Client: The target is a polymerase nucleotidyl transferase domain-containing protein from Streptomyces.

Target sequence: MSNPQNGYLPPGDHLKTWEQVCTEYGTSKARRTLLADLRVVLLALRKLGVETVWLDGSFSTGKIRPGDIDVIYAPPTNADVWNWGLLSPHNRIKLKARCKIDLWPSTAHGVFVLGTPEQSIKSFMSTDRDGTPRGMLRLDLGGPL

Starting minibinder: QYDFSNPEDMLALVRRVNREEGFGLPEDQLELAAATIYFQFKGEEDEEKVKRAIKEYLKKVKQ

Backbone model:
Amino acid sequence: MSNPQNGYLPPGDHLKTWEQVCTEYGTSKARRTLLADLRVVLLALRKLGVETVWLDGSFSTGKIRPGDIDVIYAPPTNADVWNWGLLSPHNRIKLKARCKIDLWPSTAHGVFVLGTPEQSIKSFMSTDRDGTPRGMLRLDLGGPL
Amino acid sequence: QYDFSNPEDMLALVRRVNREEGFGLPEDQLELAAATIYFQFKGEEDEEKVKRAIKEYLKKVKQ
């Protein structure tokens, strides 16, 4: 299935190391600024037990000045992370407003088909506005950041 | 003298407040606190304002 004309990745997960993300997507000062703040988020998510994140939005396109990085994380099995400062609703608002990082758990709800697995929520959110599937960058947080 | 646009400087101040106030929090908690405060106070120029925020936050973490 081909990408939309807006430069999105082909459907599916595109596994990258942090070094590859920085090299391939850190091609402008604006992008490098976003990546510097993203690294702080990723290190904190790893401390909270998050193993996998996906990057989406205009950052995963060819735009020289992307608007936001959409970051989807797979919630850890530890149920107590909800009340920690980084993941609080207040901090998510600040993170988006000040650093252009839009942070979501893969289990975030909108309207979803009953019985879909946790990854299908993430897959549902990985479509363009016409409903055409698109790819995301995938990052395993166990590697070097 | 801290540059709060630099997350390493924020972590340094969080560590200092933890040490000076005697909270005794483990490093993982200090790193999480620093990330949280960094995004709330990125670029802030008033060190005393940031120190007060860190102190209040670490009190809550210790509870």

Consultant: Every structure and outcome here is a model's prediction, plausible but unverified by measurement.

Client: The first round puts phenylalanine in place of the binder's Leu32, which rests against target Ala44, Lys47 and Leu48. What happens?

Consultant: It is predicted to bind far worse, with no reliable bound arrangement. The rigid ring is probably too bulky there.

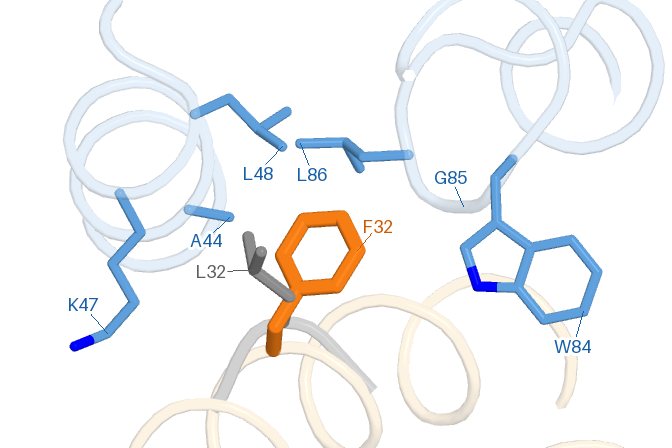
Phenylalanine (orange) in place of Leu32 (gray), with target residues in blue, including Ala44, Lys47 and Leu48. Throughout, dashed lines are the polar contacts of just the one model drawn; the discussion ignores those that don't recur across predictions.

Client: What about asparagine in place of binder Phe39, which touches target Asp37, Val40, Val41, Leu86, Leu95 and Cys99?

Consultant: Predicted binding is far worse, and the binder finds no convincing position. A polar amide seems a poor match for this largely nonpolar patch.

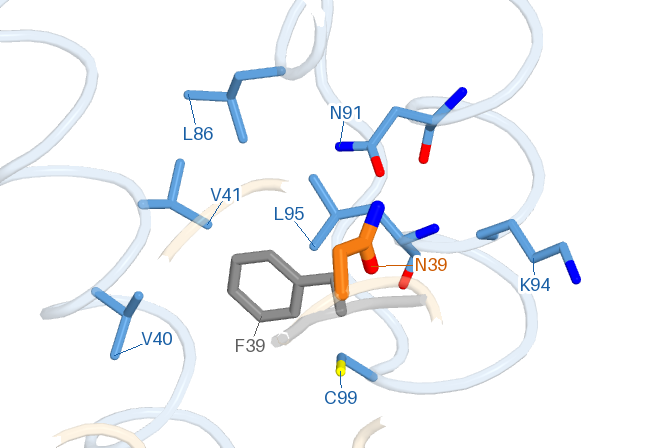
Asparagine in place of Phe39, overlaid on the earlier pose, near target Val40, Leu86 and Leu95.

Client: And tyrosine in place of binder Glu31, which forms a salt bridge with target Lys47?

Consultant: This is predicted to bind better and becomes the current lead. Tyrosine lies against target Leu43, Ala44 and Lys47 and hydrogen-bonds to the backbone of Val40. That broader contact likely outweighs the lost charge pair.

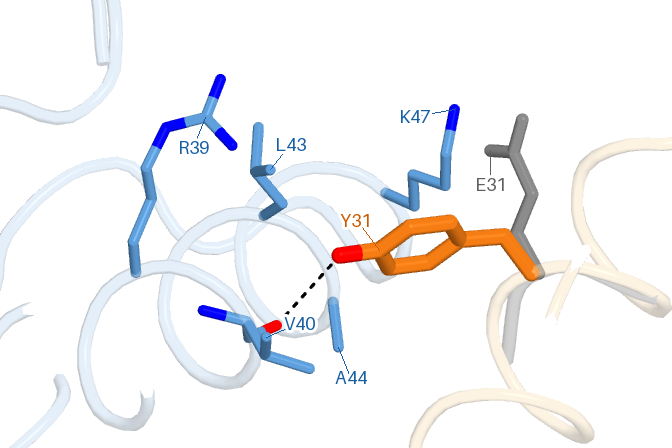
Tyrosine in place of Glu31, beside target Val40, Leu43, Ala44 and Lys47.

Client: Next is threonine in place of binder Phe39, the ring on that nonpolar patch.

Consultant: The design is predicted to bind better, so the current lead now carries Tyr31 and Thr39. Threonine touches target Leu95 and hydrogen-bonds to Asn91. Binder Tyr38, Gln40 and Lys42 also gain contacts with target Asp37, Lys94 and Arg98, respectively. Perhaps a compact residue with both a methyl and a hydroxyl lets the helix settle in a way asparagine cannot.

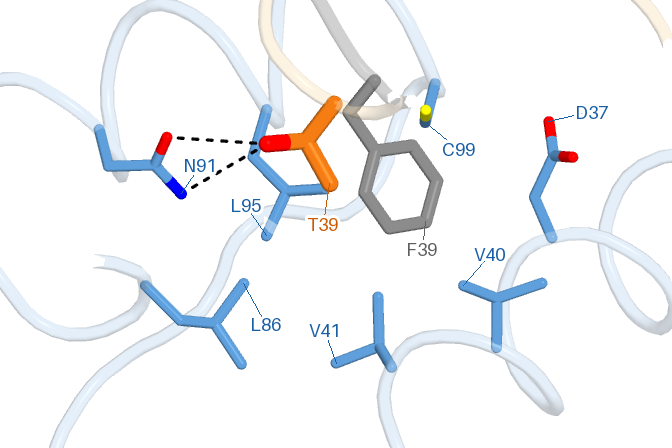
Threonine in place of Phe39, with target Leu86, Asn91 and Leu95.

Client: How about valine in place of binder Thr39, which meets target Asn91 and Leu95?

Consultant: Far worse binding is predicted. Valine touches target Lys94 and Leu95 but loses the Asn91 hydrogen bond, and binder Tyr31 and Gln40 lose contacts too. Since valine is nearly threonine's shape, the hydroxyl appears essential for a residue this small.

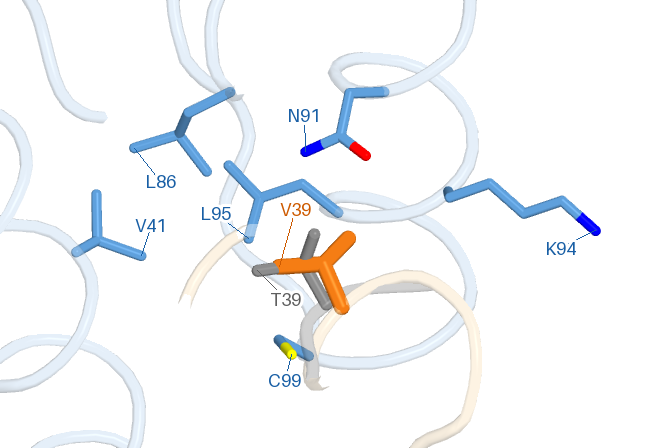
Valine in place of Thr39, near target Asn91, Lys94 and Leu95.

Client: Binder Lys42, in a loop, forms a salt bridge with target Asp37 and meets Arg98, partly through a backbone hydrogen bond. What does tryptophan in its place do?

Consultant: It is predicted to bind far worse, and no dependable complex emerges. Lost charge or added bulk could be responsible.

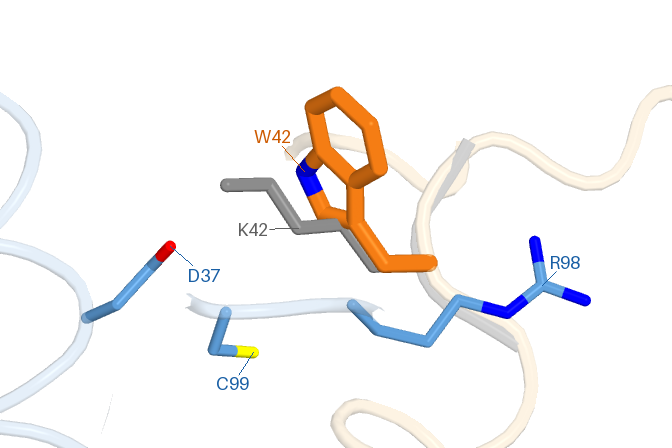
Tryptophan in place of Lys42, overlaid on the earlier pose, near target Asp37 and Arg98.

Client: And leucine in place of that same Lys42, the partner of target Asp37?

Consultant: Again the prediction is far worse binding, without a settled position. Leucine is much smaller than tryptophan, so the missing positive charge is the likelier common cause.

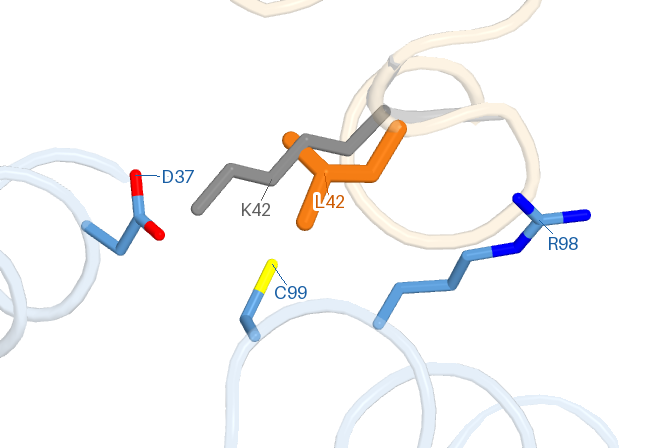
Leucine in place of Lys42, overlaid on the earlier pose, near target Asp37 and Arg98.

Client: Binder Gln40 hydrogen-bonds to target Asn91, touches Lys94 and has a backbone hydrogen bond with Arg98. What about leucine in its place?

Consultant: That is predicted to bind far worse. Leucine stays in touch with all three but cannot hydrogen-bond to Asn91, which suggests this spot needs a polar partner.

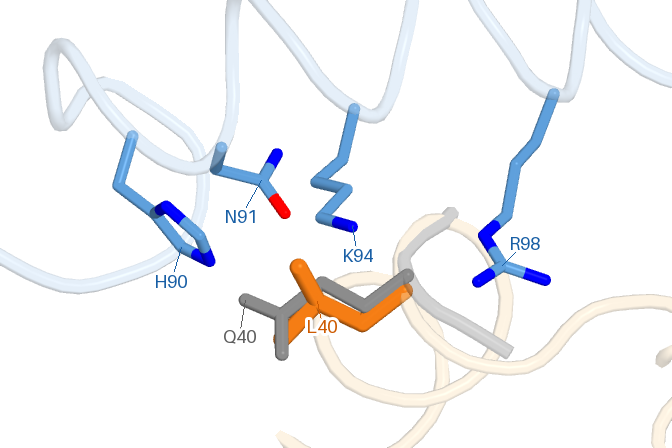
Leucine in place of Gln40, with target Asn91, Lys94 and Arg98.

Client: Now proline in place of binder Ala35, which only grazes target Val40, Ala44 and Leu86?

Consultant: Binding is predicted to be far worse, with no trustworthy placement. Proline lacks the backbone NH that a helix relies on, so it probably distorts the binder's second helix, which supplies most of the interface.

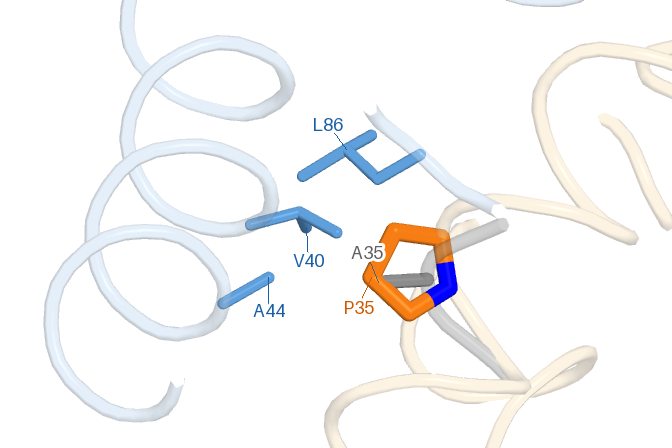
Proline in place of Ala35, facing target Val40, Ala44 and Leu86.

Client: What of lysine in place of binder Tyr31, which spans target Val40, Leu43, Ala44 and Lys47?

Consultant: It is predicted to bind worse. Lysine reaches only target Lys47, a like charge. Binder Tyr38 gains contact with target Val40, but binder Asp28, Leu32 and Thr36 each lose an interaction. Losing the ring and its hydroxyl is the likely cost.

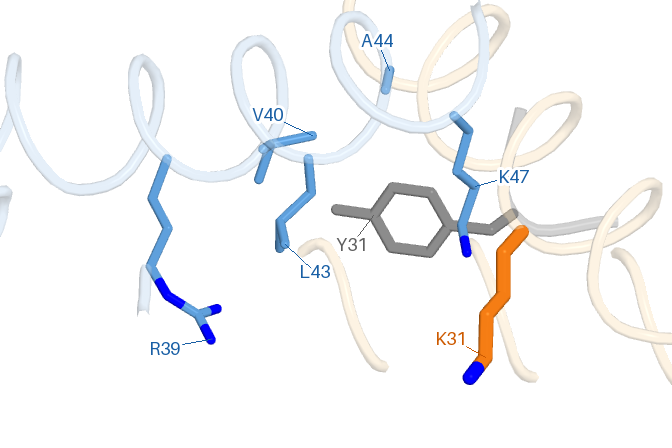
Lysine in place of Tyr31, near target Val40, Leu43, Ala44 and Lys47.

Client: And valine in place of binder Asp28, which has a salt bridge to target Lys47?

Consultant: This edit is predicted to make binding far worse. Valine still touches Lys47, but the salt bridge goes, as do the hydrogen bonds from binder Tyr31 to target Val40 and binder Lys42 to target Arg98. The charge pair may hold the whole helix in register.

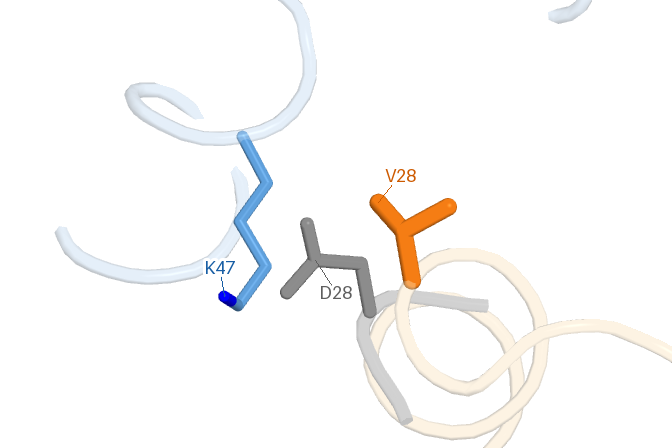
Valine in place of Asp28, beside target Lys47.

Client: This round has methionine in place of binder Leu32, the neighbor of target Ala44, Lys47 and Leu48.

Consultant: The variant is predicted to bind far worse. Methionine keeps Ala44 and Leu48 but misses Lys47, against which binder Asp28 also stops resting. Taken with phenylalanine, this suggests that leucine's branched shape matters beyond being hydrophobic.

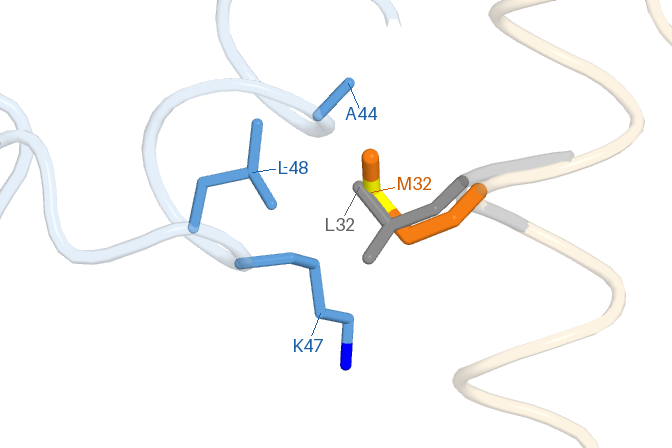
Methionine in place of Leu32, with target Ala44, Lys47 and Leu48.

Client: What about phenylalanine in place of Pro7, in the binder's first helix, which touches target Val40?

Consultant: It is predicted to bind better, and Phe7 joins Tyr31 and Thr39 in the current lead. Target Val40 remains its only partner, and binder Lys42 loses its backbone hydrogen bond with target Arg98. The ring may cover the valine more fully, but the contacts alone don't explain the gain.

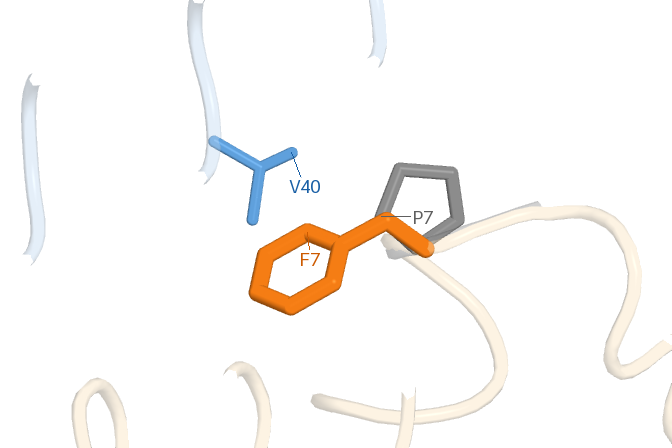
Phenylalanine in place of Pro7, beside target Val40.

Client: Binder Thr36 sits against target Gly85 and Leu86 and hydrogen-bonds to the Leu86 backbone. And with valine in its place?

Consultant: Predicted binding is about the same, so threonine stays. Valine keeps both neighbors without the hydrogen bond. Shape seems to be enough here, unlike at binder position 39.

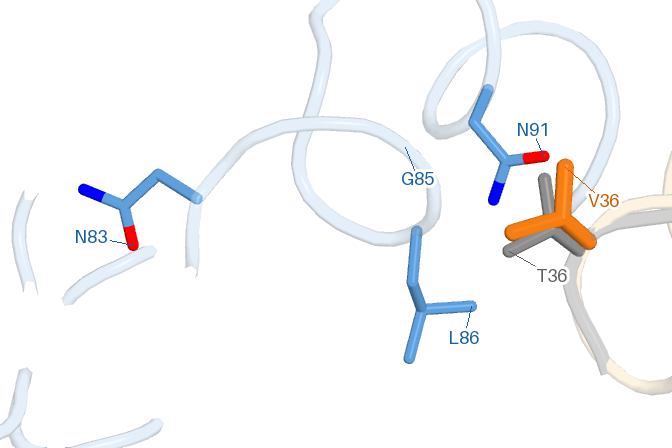
Valine in place of Thr36, near target Gly85 and Leu86.

Client: And aspartate in place of binder Ser5, a loop residue with no lasting target contact?

Consultant: No real change in binding is predicted, and serine is kept. Aspartate has no lasting contact either, so it is probably too distant to matter.

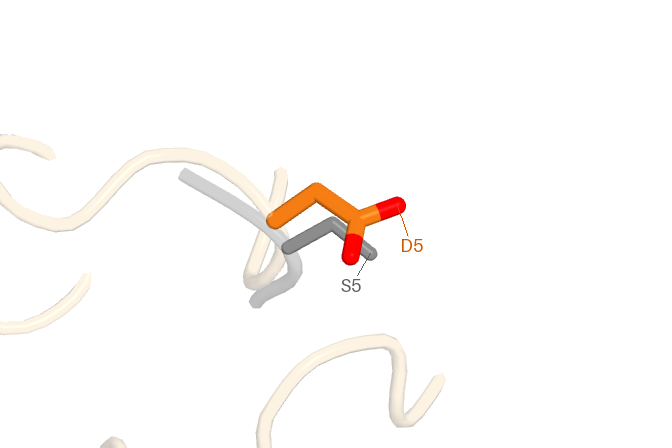
Aspartate in place of Ser5, with no target residue close enough to be drawn.

Client: What about glutamate in place of binder Tyr31, the ring reaching from target Val40 to Lys47?

Consultant: Restoring the original residue is predicted to bind worse. The salt bridge to target Lys47 returns, and binder Lys42 and Tyr57 gain contacts, but position 31 no longer reaches target Val40, Leu43 or Ala44. Neither charge tried here seems to replace tyrosine's coverage.

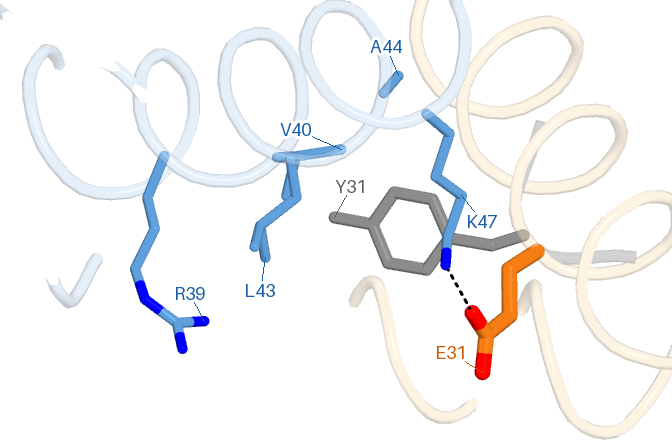
Glutamate in place of Tyr31, near target Val40, Leu43, Ala44 and Lys47.

Client: Which design comes out best overall?

Consultant: The one with phenylalanine in place of Pro7, tyrosine in place of Glu31 and threonine in place of Phe39. It is predicted to bind far better than the starting design, and its interface is modelled with confidence.

Its sequence is: QYDFSNFEDMLALVRRVNREEGFGLPEDQLYLAAATIYTQFKGEEDEEKVKRAIKEYLKKVKQ

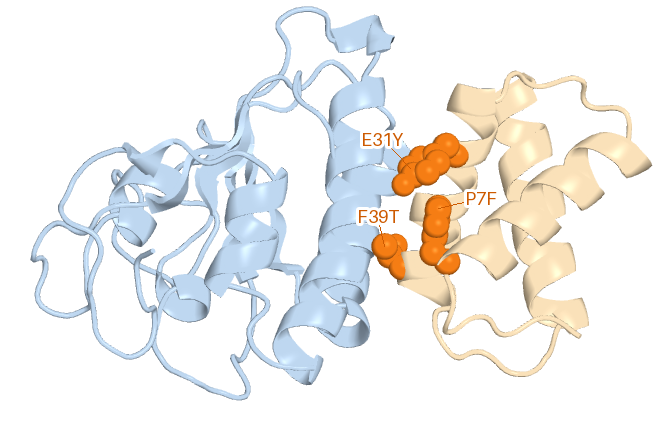
The whole final complex, with the target pale blue, the binder pale orange and the side chains that differ from the start as orange spheres.

Client: So what does this target want from a binder?

Consultant: The predictions favor an unbroken helix that pairs nonpolar contact with a few well-placed polar groups. Along the target's stretch from Val40 to Leu48, they favor phenylalanine at binder position 7, tyrosine at 31 and leucine at 32. On either side they favor complementary charges, with binder Asp28 facing target Lys47 and binder Lys42 facing target Asp37, which binder Tyr38 also hydrogen-bonds to. Target Asn91 is best met by the hydroxyl of binder Thr39 and the amide of binder Gln40. Binder position 36 accepts threonine or valine, and position 5 serine or aspartate.

The predictions argue against nonpolar replacements at binder positions 28, 40 and 42, lysine or glutamate at 31, phenylalanine or methionine at 32, asparagine or valine at 39, and proline at 35 in the middle of the binding helix.